The target was the DUF7768 domain-containing protein from a Patescibacteria group bacterium; the sequence used may be one domain of a larger protein. The binder was an antibody Fv, written here as its heavy and light chains. The effects on binding described on this page were predicted from modelled structures, and none was measured.

Target: MKTTKLVLVSYPLEGNLLTCLDEIQKICINVQRAKYIPVAPQIFAIADKQNTDEQVRKVVLNCTKMCLSNMLVNELWMYGSVLTRDMIVSVRLASRYKIPIVPKSEIALRIFMP

Starting heavy and light chains: VH: EVQLVESGGGLVKPGGSLKLSCTASGFTFSSYGMSWVRQTPEKRLEWVAFINYNGSIKYYPDTVKGRFTISRDNAENTLYLQMSSLKSEDTAIYYCARRKEPYFDYWGLGTTLTVSS VL: DIQMTQSPSSLSASLGGRVTITCKASQDILALIAWYQHKPGKGPRLLIHYLDTLGPGIPSRFSGSGSGRDYSFSISNLEPEDVATYYCLQFYSGTSFGAGTKLELK

Predicted starting complex, target first:
Amino acid sequence: MKTTKLVLVSYPLEGNLLTCLDEIQKICINVQRAKYIPVAPQIFAIADKQNTDEQVRKVVLNCTKMCLSNMLVNELWMYGSVLTRDMIVSVRLASRYKIPIVPKSEIALRIFMP
Amino acid sequence: EVQLVESGGGLVKPGGSLKLSCTASGFTFSSYGMSWVRQTPEKRLEWVAFINYNGSIKYYPDTVKGRFTISRDNAENTLYLQMSSLKSEDTAIYYCARRKEPYFDYWGLGTTLTVSS
Amino acid sequence: DIQMTQSPSSLSASLGGRVTITCKASQDILALIAWYQHKPGKGPRLLIHYLDTLGPGIPSRFSGSGSGRDYSFSISNLEPEDVATYYCLQFYSGTSFGAGTKLELK
Repeated sequence: MKTTKLVLVSYPLEGNLLTCLDEIQKICINVQRAKYIPVAPQIFAIADKQNTDEQVRKVVLNCTKMCLSNMLVNELWMYGSVLTRDMIVSVRLASRYKIPIVPKSEIALRIFMP
Repeated sequence: EVQLVESGGGLVKPGGSLKLSCTASGFTFSSYGMSWVRQTPEKRLEWVAFINYNGSIKYYPDTVKGRFTISRDNAENTLYLQMSSLKSEDTAIYYCARRKEPYFDYWGLGTTLTVSS
Repeated sequence: DIQMTQSPSSLSASLGGRVTITCKASQDILALIAWYQHKPGKGPRLLIHYLDTLGPGIPSRFSGSGSGRDYSFSISNLEPEDVATYYCLQFYSGTSFGAGTKLELK
């Protein structure tokens, strides 16, 4: 049997966060169908209605840093039509801790294709 | 230890063809994308070809597109660059480089191509 | 294509000194920059990647910094083995190198 992998979802949190949430939920469904376990802090951060947009970005960034720095996830999967500075922080941490970066968007494919 | 060894360089007349090889050892070759990068006589570095780990995707800059073909044989741990319609501006030292996305972490010593009448 | 303007083209410095080399990108590259050392008869050697992360076995006297379009690379406590040509590389869009900086010791 294949070892089940935990996949951290990286997505640009710009513009309407409810639209981002809808796209991230679709991504998580596709990740599950591919037989991986999606890890998506964005879902919980956006669900907390007390969070401002900036607090959402901070919560997601902190959770992402913890996951990568403690090697709690197996891979970082990159989505979205743009790259943000917070996403690059995640890329640098994944590289530092030798966590594979898996590009899923056209911009990420151009930069991170193995 | 990671080793990349280029071969096949030489003197070719304009319009000619040449195939370079790069033999890899010390790592799982089929897990890495690879590139060819050349150093011109002016000491400038130019990327000239990329191939992903299984060979399904290849990229070239416009300067060599249509004239150069990158390929790999993962069973033989060997990278190739087929060059045709060579021009004097293709004169360079050609390096084989392992891609550790997105940068090049290991390079060979190079093989020299001279294109001259 | 992204153009990388590297300066100076050459420099000379004393042992134990410090040098700084700059690269300016034609557009924002989100700190996706690496620095290479190249000596004649050898392949280029990775020094720094992802802006400021040292490559394997690279001593901490090498450093990188910058943001947006403007990036710097420094060598402190210069040693004789640092005589080489240094190149920046952007990897945000395609792959392009700076023109190189030749370092000599006085």

Residues were numbered sequentially along each chain as shown, not by an antibody scheme.

The target site combined a helical face (R85, I88, V91, R92, S95) with a C-terminal stretch (R110, I111, F112, M113, P114). It was therefore part basic and part greasy. In the starting model, the light chain covered the helix: light D28 and light D52 formed salt bridges with the target's R85 and R92, light L30 and light L32 packed against I88, and light Y50 lay on V91, R92 and S95. The heavy chain covered the C-terminal stretch, with heavy F50, N52 and I57 all on M113. Each mutant below was built on the running best, which at first was the starting design.

## Mutant 1: heavy R99K / light A31D

In silico, the heavy R99K/light A31D variant's affinity improved over the running best, so both replacements were carried forward. Heavy R99, in CDR-H3, had used its side chain to hydrogen-bond the backbone of the target's I111; heavy K99 kept only slight contact with R110, I111 and M113. In CDR-L1, light A31 had no lasting contact, while light D31 formed a salt bridge with the target's R85. The new acid facing a basic residue probably helped, though the two replacements were not tested apart.

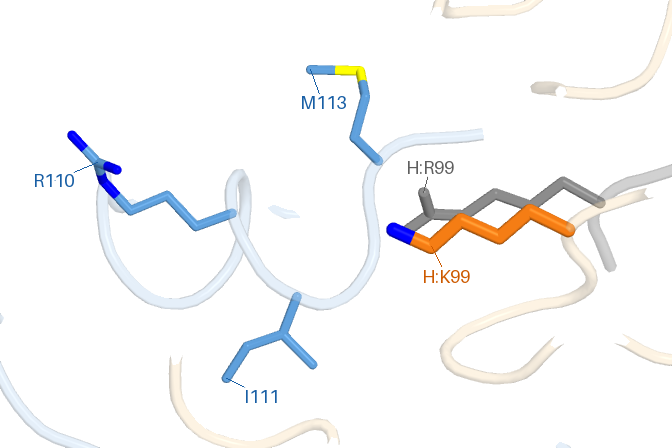
Close-up of heavy R99K near the target's R110, I111 and M113, with the old side chain in gray, the new one in orange and the target residues in blue. Here and below, any dashes link polar atoms that lie close in one sampled model; the text goes by what most predictions agree on, which may be fewer bonds.

## Mutant 2: heavy K100L / light Y92R

The short version for heavy K100L/light Y92R: likely much worse binding, and the running best stayed as it was. Heavy position 100, in CDR-H3, had no lasting target contact as lysine or as leucine. Light Y92, in CDR-L3, had touched the target's L83, I107 and I111 only lightly, and light R92 kept a faint contact with I111 alone. These small changes did not explain so large a predicted loss, and the pair alone could not show which replacement caused it.

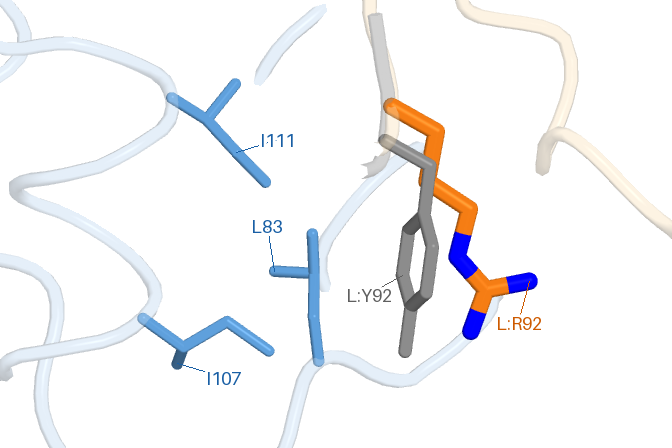
Close-up of light Y92R with the target's L83, I107 and I111.

## Mutant 3: light T53E / light Y92R

Think of light T53E/Y92R as a neutral edit for predicted binding; it was not carried forward. Light T53, in CDR-L2, had no steady contact, and light E53 gained a salt bridge with the target's R96. Light R92 again touched only I111, and heavy K99 regained a side-chain hydrogen bond to the I111 backbone. The added contacts brought no predicted gain, perhaps because a salt bridge at the rim is easily offset by the cost of stripping water from both charges. With light Y92R tolerated here, heavy K100L became the likelier source of the previous mutant's loss.

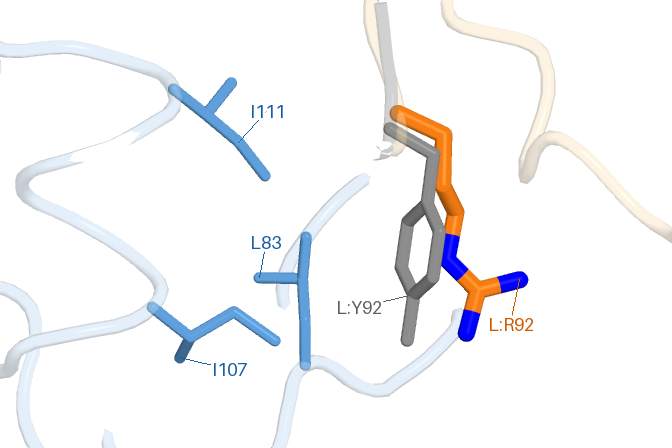
Close-up of light Y92R, from the mutant that also carried light T53E, with the target's L83, I107 and I111.

## Mutant 4: light D31S / light D52P

Binder with light D31S/D52P — predicted to be a weaker hit than the running best, which was kept. Light D31 had bridged the target's R85 and light D52 had bridged R92; neither light S31 nor light P52 made a steady contact. Heavy F50 also lost its packing on M113, while heavy Y59 gained packing on R110 and light L30 on T84. The likely reason was the loss of two negative charges facing two arginines, although the share owed to each position stayed unknown.

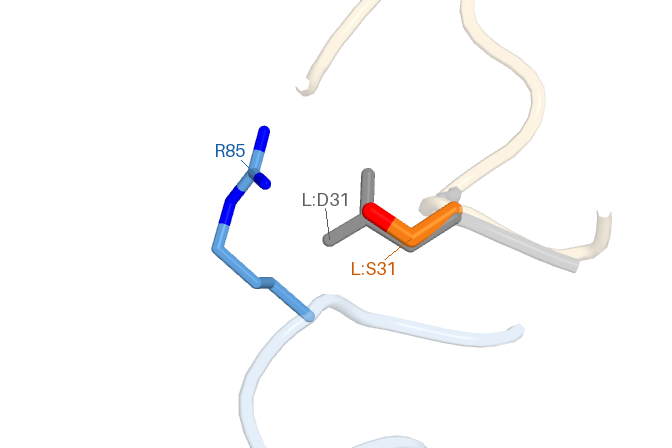
Close-up of light D31S with the target's R85.

## Mutant 5: heavy G33V

Our model estimated that heavy G33V diminished binding, and the replacement was dropped. Heavy G33, in CDR-H1, had only grazed the target's P114. Heavy V33 packed on M113, heavy Y59 joined it there, and heavy K99 hydrogen-bonded the I111 backbone. Against those gains, heavy Y53 lost its backbone-to-backbone hydrogen bond with P114. The bulkier valine may have shifted the neighboring loop, at a cost the extra greasy contact did not repay.

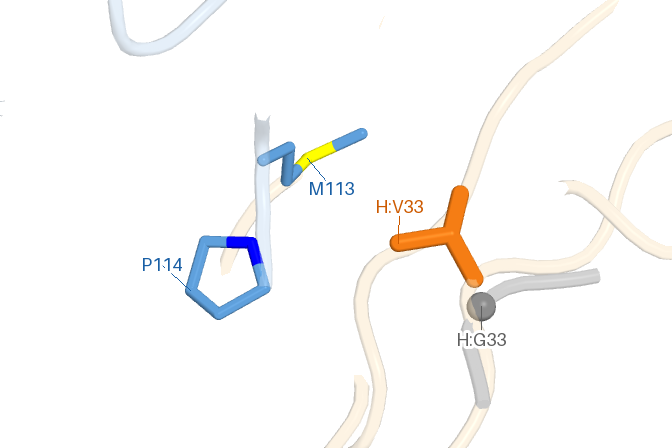
Close-up of heavy G33V with the target's M113 and P114.

## Mutant 6: heavy Y53T / light Y50D

In silico, the heavy Y53T/light Y50D variant's affinity declined sharply relative to the running best, which did not change. Heavy Y53, in CDR-H2, had packed on the target's P114 and paired with it backbone to backbone. Light Y50, in CDR-L2, had packed on V91, R92 and S95. The model could not place the mutant reliably, so its new contacts could not be read. Both replacements removed an aromatic ring from the interface, which plausibly contributed, but the two effects could not be separated.

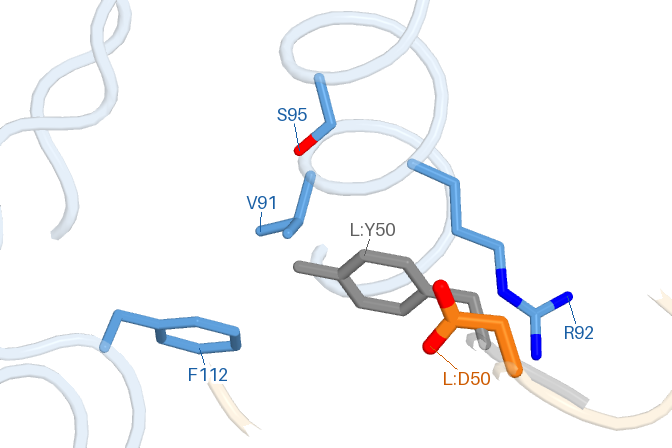
Close-up of light Y50D with the target's V91, R92, S95 and F112.

## Mutant 7: heavy P102G / light Y92R

The short version for heavy P102G/light Y92R: likely better binding, and both replacements joined the running best. Heavy P102, in CDR-H3, had packed on the target's I111 and F112, whereas heavy G102 only brushed I111. Light R92 made the same faint contact with I111 as before. Elsewhere, heavy K99 hydrogen-bonded the I111 backbone and heavy E101 hydrogen-bonded S95. Glycine is more flexible than proline and may have let the loop settle into these polar contacts. Light Y92R had been neutral alongside light T53E, which pointed toward heavy P102G without proving it.

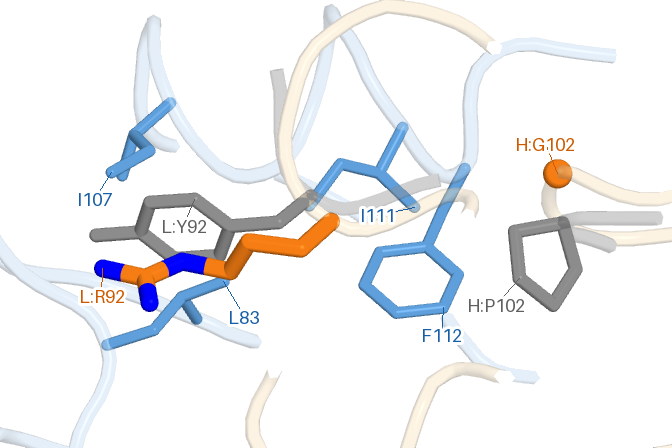
Close-up of heavy P102G and light Y92R with the target's L83, I107, I111 and F112.

## Mutant 8: light L32N / light L51E

Think of light L32N/L51E as a large predicted downgrade to binding; the running best was kept. Light L32, in CDR-L1, had packed on the target's I88, and light L51, in CDR-L2, on R92. No trustworthy placement came out of the model for this mutant, so the new contacts were unknown. Putting a polar asparagine where leucine had met isoleucine was a plausible part of the problem, but the pair did not isolate it.

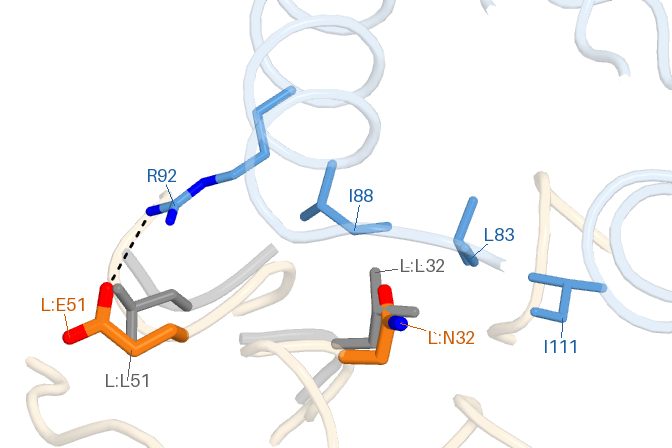
Close-up of light L32N and light L51E with the target's L83, I88, R92 and I111.

## Mutant 9: light L51A

Binder with light L51A — predicted to be a stronger hit than the running best, and so it became the new one. Light L51 had packed on the target's R92, and light A51 made no steady contact. Heavy K99 also lost its hydrogen bond to the I111 backbone, and heavy E101 its packing on F112. On contacts alone this looked like a loss, so the predicted gain went unexplained. It did show that leucine was not needed at this position.

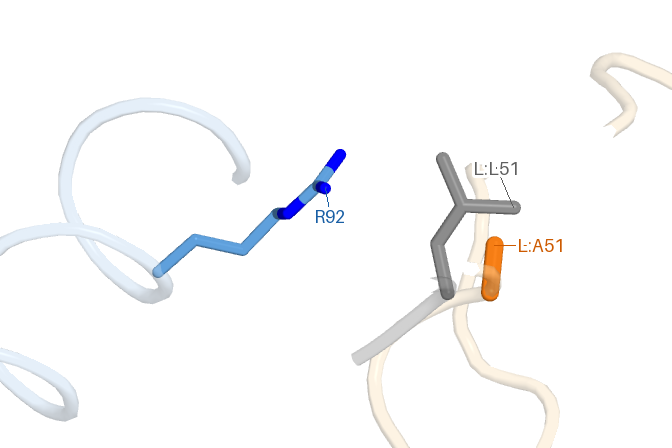
Close-up of light L51A with the target's R92.

## Mutant 10: heavy F50I / light L32T

Our model estimated that heavy F50I/light L32T diminished binding, and neither replacement was kept. Both new side chains held the old partners: heavy I50 packed on the target's M113 and light T32 on I88. Heavy I57 gained packing on L109, heavy Y59 a hydrogen bond to E106, and heavy K99 its bond to the I111 backbone, while light Y50 lost its packing on V91. Both replacements were smaller than the originals and probably filled their greasy spots less well, though their effects were not separated.

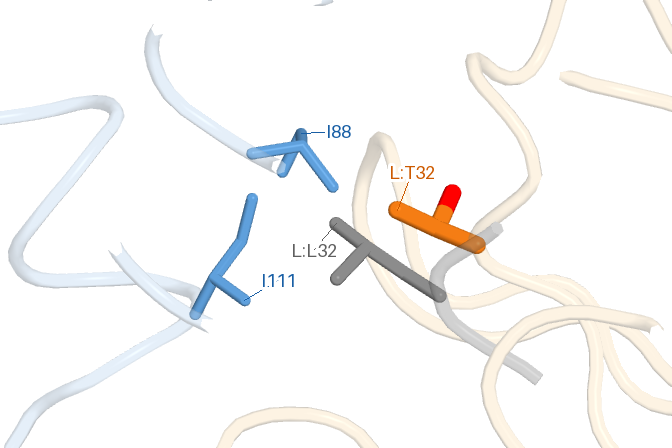
Close-up of light L32T with the target's I88 and I111.

## Mutant 11: heavy Y103H / light Y50R

In silico, the heavy Y103H/light Y50R variant's affinity fell far below the running best, which stood. Heavy position 103 had no steady contact before or after. Light Y50 had packed on the target's V91 and R92, with its backbone hydrogen-bonded to R92. Light R50 kept the backbone bond and the R92 packing and added a hydrogen bond to S95, but lost V91. Losing the aromatic ring and setting a positive charge beside R92 likely hurt, with any part played by heavy Y103H unresolved.

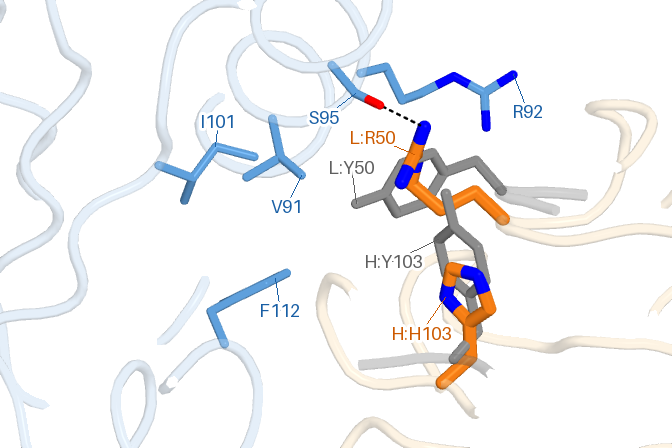
Close-up of light Y50R and heavy Y103H with the target's V91, R92, S95, I101 and F112.

## Mutant 12: light Y50S

The short version for light Y50S: likely much worse binding, so light Y50 was retained. Light S50 still packed on the target's R92, but the packing on V91 and the backbone hydrogen bond to R92 were gone. Because this was a single replacement, the predicted loss belonged to position 50 itself. Serine is small and has no ring to cover V91, which fitted the poor results for aspartate and arginine at the same position.

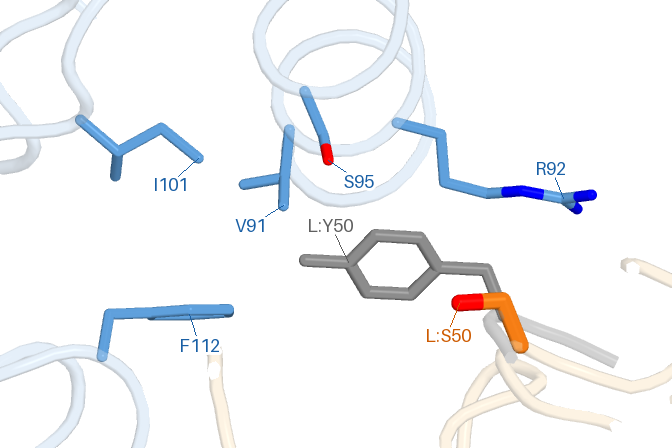
Close-up of light Y50S with the target's V91, R92, S95, I101 and F112.

## Mutant 13: light R92K

Think of light R92K as a neutral edit for predicted binding; the running best kept its arginine. Light R92 had made slight contact with the target's L83 and I111, and light K92 touched only I111. The replacement preserved the positive charge at a position that contributed little contact, which probably explains the small effect.

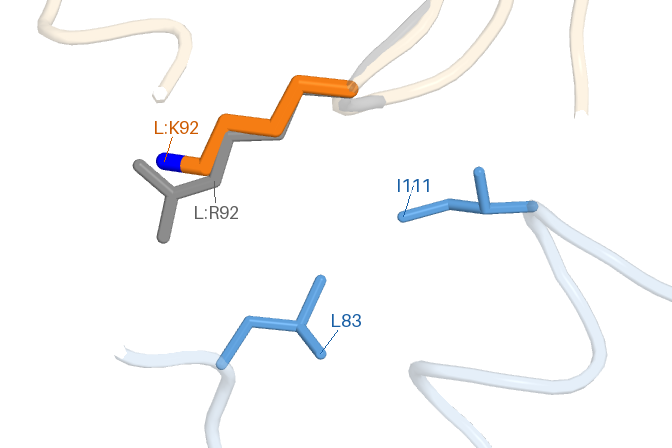
Close-up of light R92K with the target's L83 and I111.

## Mutant 14: heavy I57M

Binder with heavy I57M — predicted to be a comparable hit to the running best, which was left unchanged. Heavy I57, in CDR-H2, had packed on the target's M113, and heavy M57 did the same. One greasy side chain likely stood in for another.

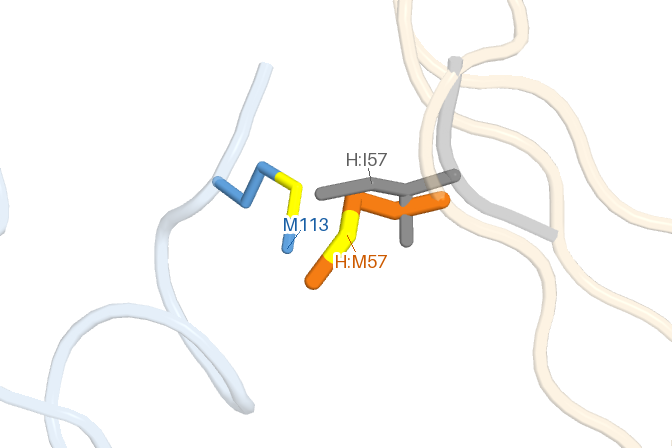
Close-up of heavy I57M with the target's M113.

## Mutant 15: heavy Y59L

Our model estimated that heavy Y59L did not change binding, and it was not adopted. Heavy Y59, in CDR-H2, had only skimmed the target's R110 and M113, and heavy L59 had no steady contact. With so little contact to lose, a flat result was unsurprising.

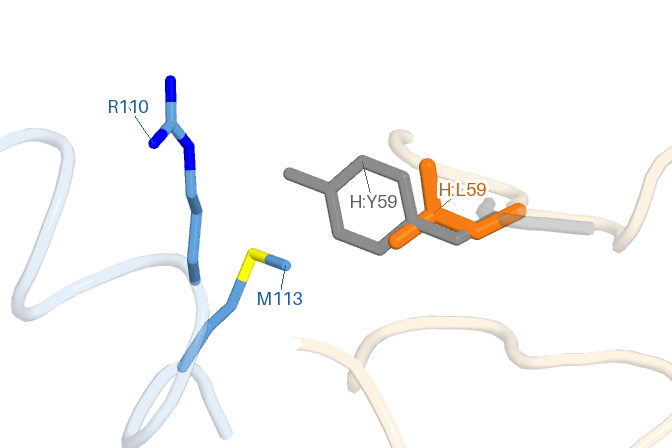
Close-up of heavy Y59L with the target's R110 and M113.

## The final design

The overall best was the mutant 9 design, predicted to bind far better than the start. It carried heavy R99K and P102G with light A31D, L51A and Y92R.

Final heavy and light chains: VH: EVQLVESGGGLVKPGGSLKLSCTASGFTFSSYGMSWVRQTPEKRLEWVAFINYNGSIKYYPDTVKGRFTISRDNAENTLYLQMSSLKSEDTAIYYCARKKEGYFDYWGLGTTLTVSS VL: DIQMTQSPSSLSASLGGRVTITCKASQDILDLIAWYQHKPGKGPRLLIHYADTLGPGIPSRFSGSGSGRDYSFSISNLEPEDVATYYCLQFRSGTSFGAGTKLELK

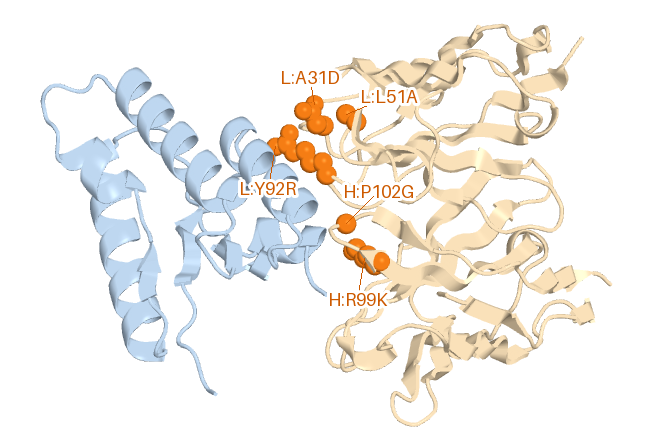
The whole final complex, with the target in pale blue, the binder in pale orange and the side chains that differ from the start as orange spheres.

## What this target wants from a binder

The predictions favored acids opposite the target's arginines. In the final model, light D28 bridged R85, light D52 bridged R92, and light D31 reached both. Losing D31 and D52 together was predicted to hurt, but neither was tested alone.

Light position 50 gave the clearest lesson: keep the tyrosine. Serine alone was predicted to be far worse, and aspartate and arginine fared no better in pairs. Light position 32 seemed to want a greasy side chain against I88, though both polar replacements there came with a partner.

On the heavy chain, M113 called for greasy cover from F50 and I57, with methionine equally acceptable at 57. Position 33 was best left as glycine, since valine was predicted to weaken binding. Glycine at 102 was favored, with some doubt because it arrived alongside light Y92R.

Light 92 and heavy 59 were tolerant and offered little to gain. Heavy K100L was best avoided, even though its contacts gave no reason. More contacts did not reliably mean better predicted binding: light E53 added a salt bridge for no gain, while light L51A gave one up and improved.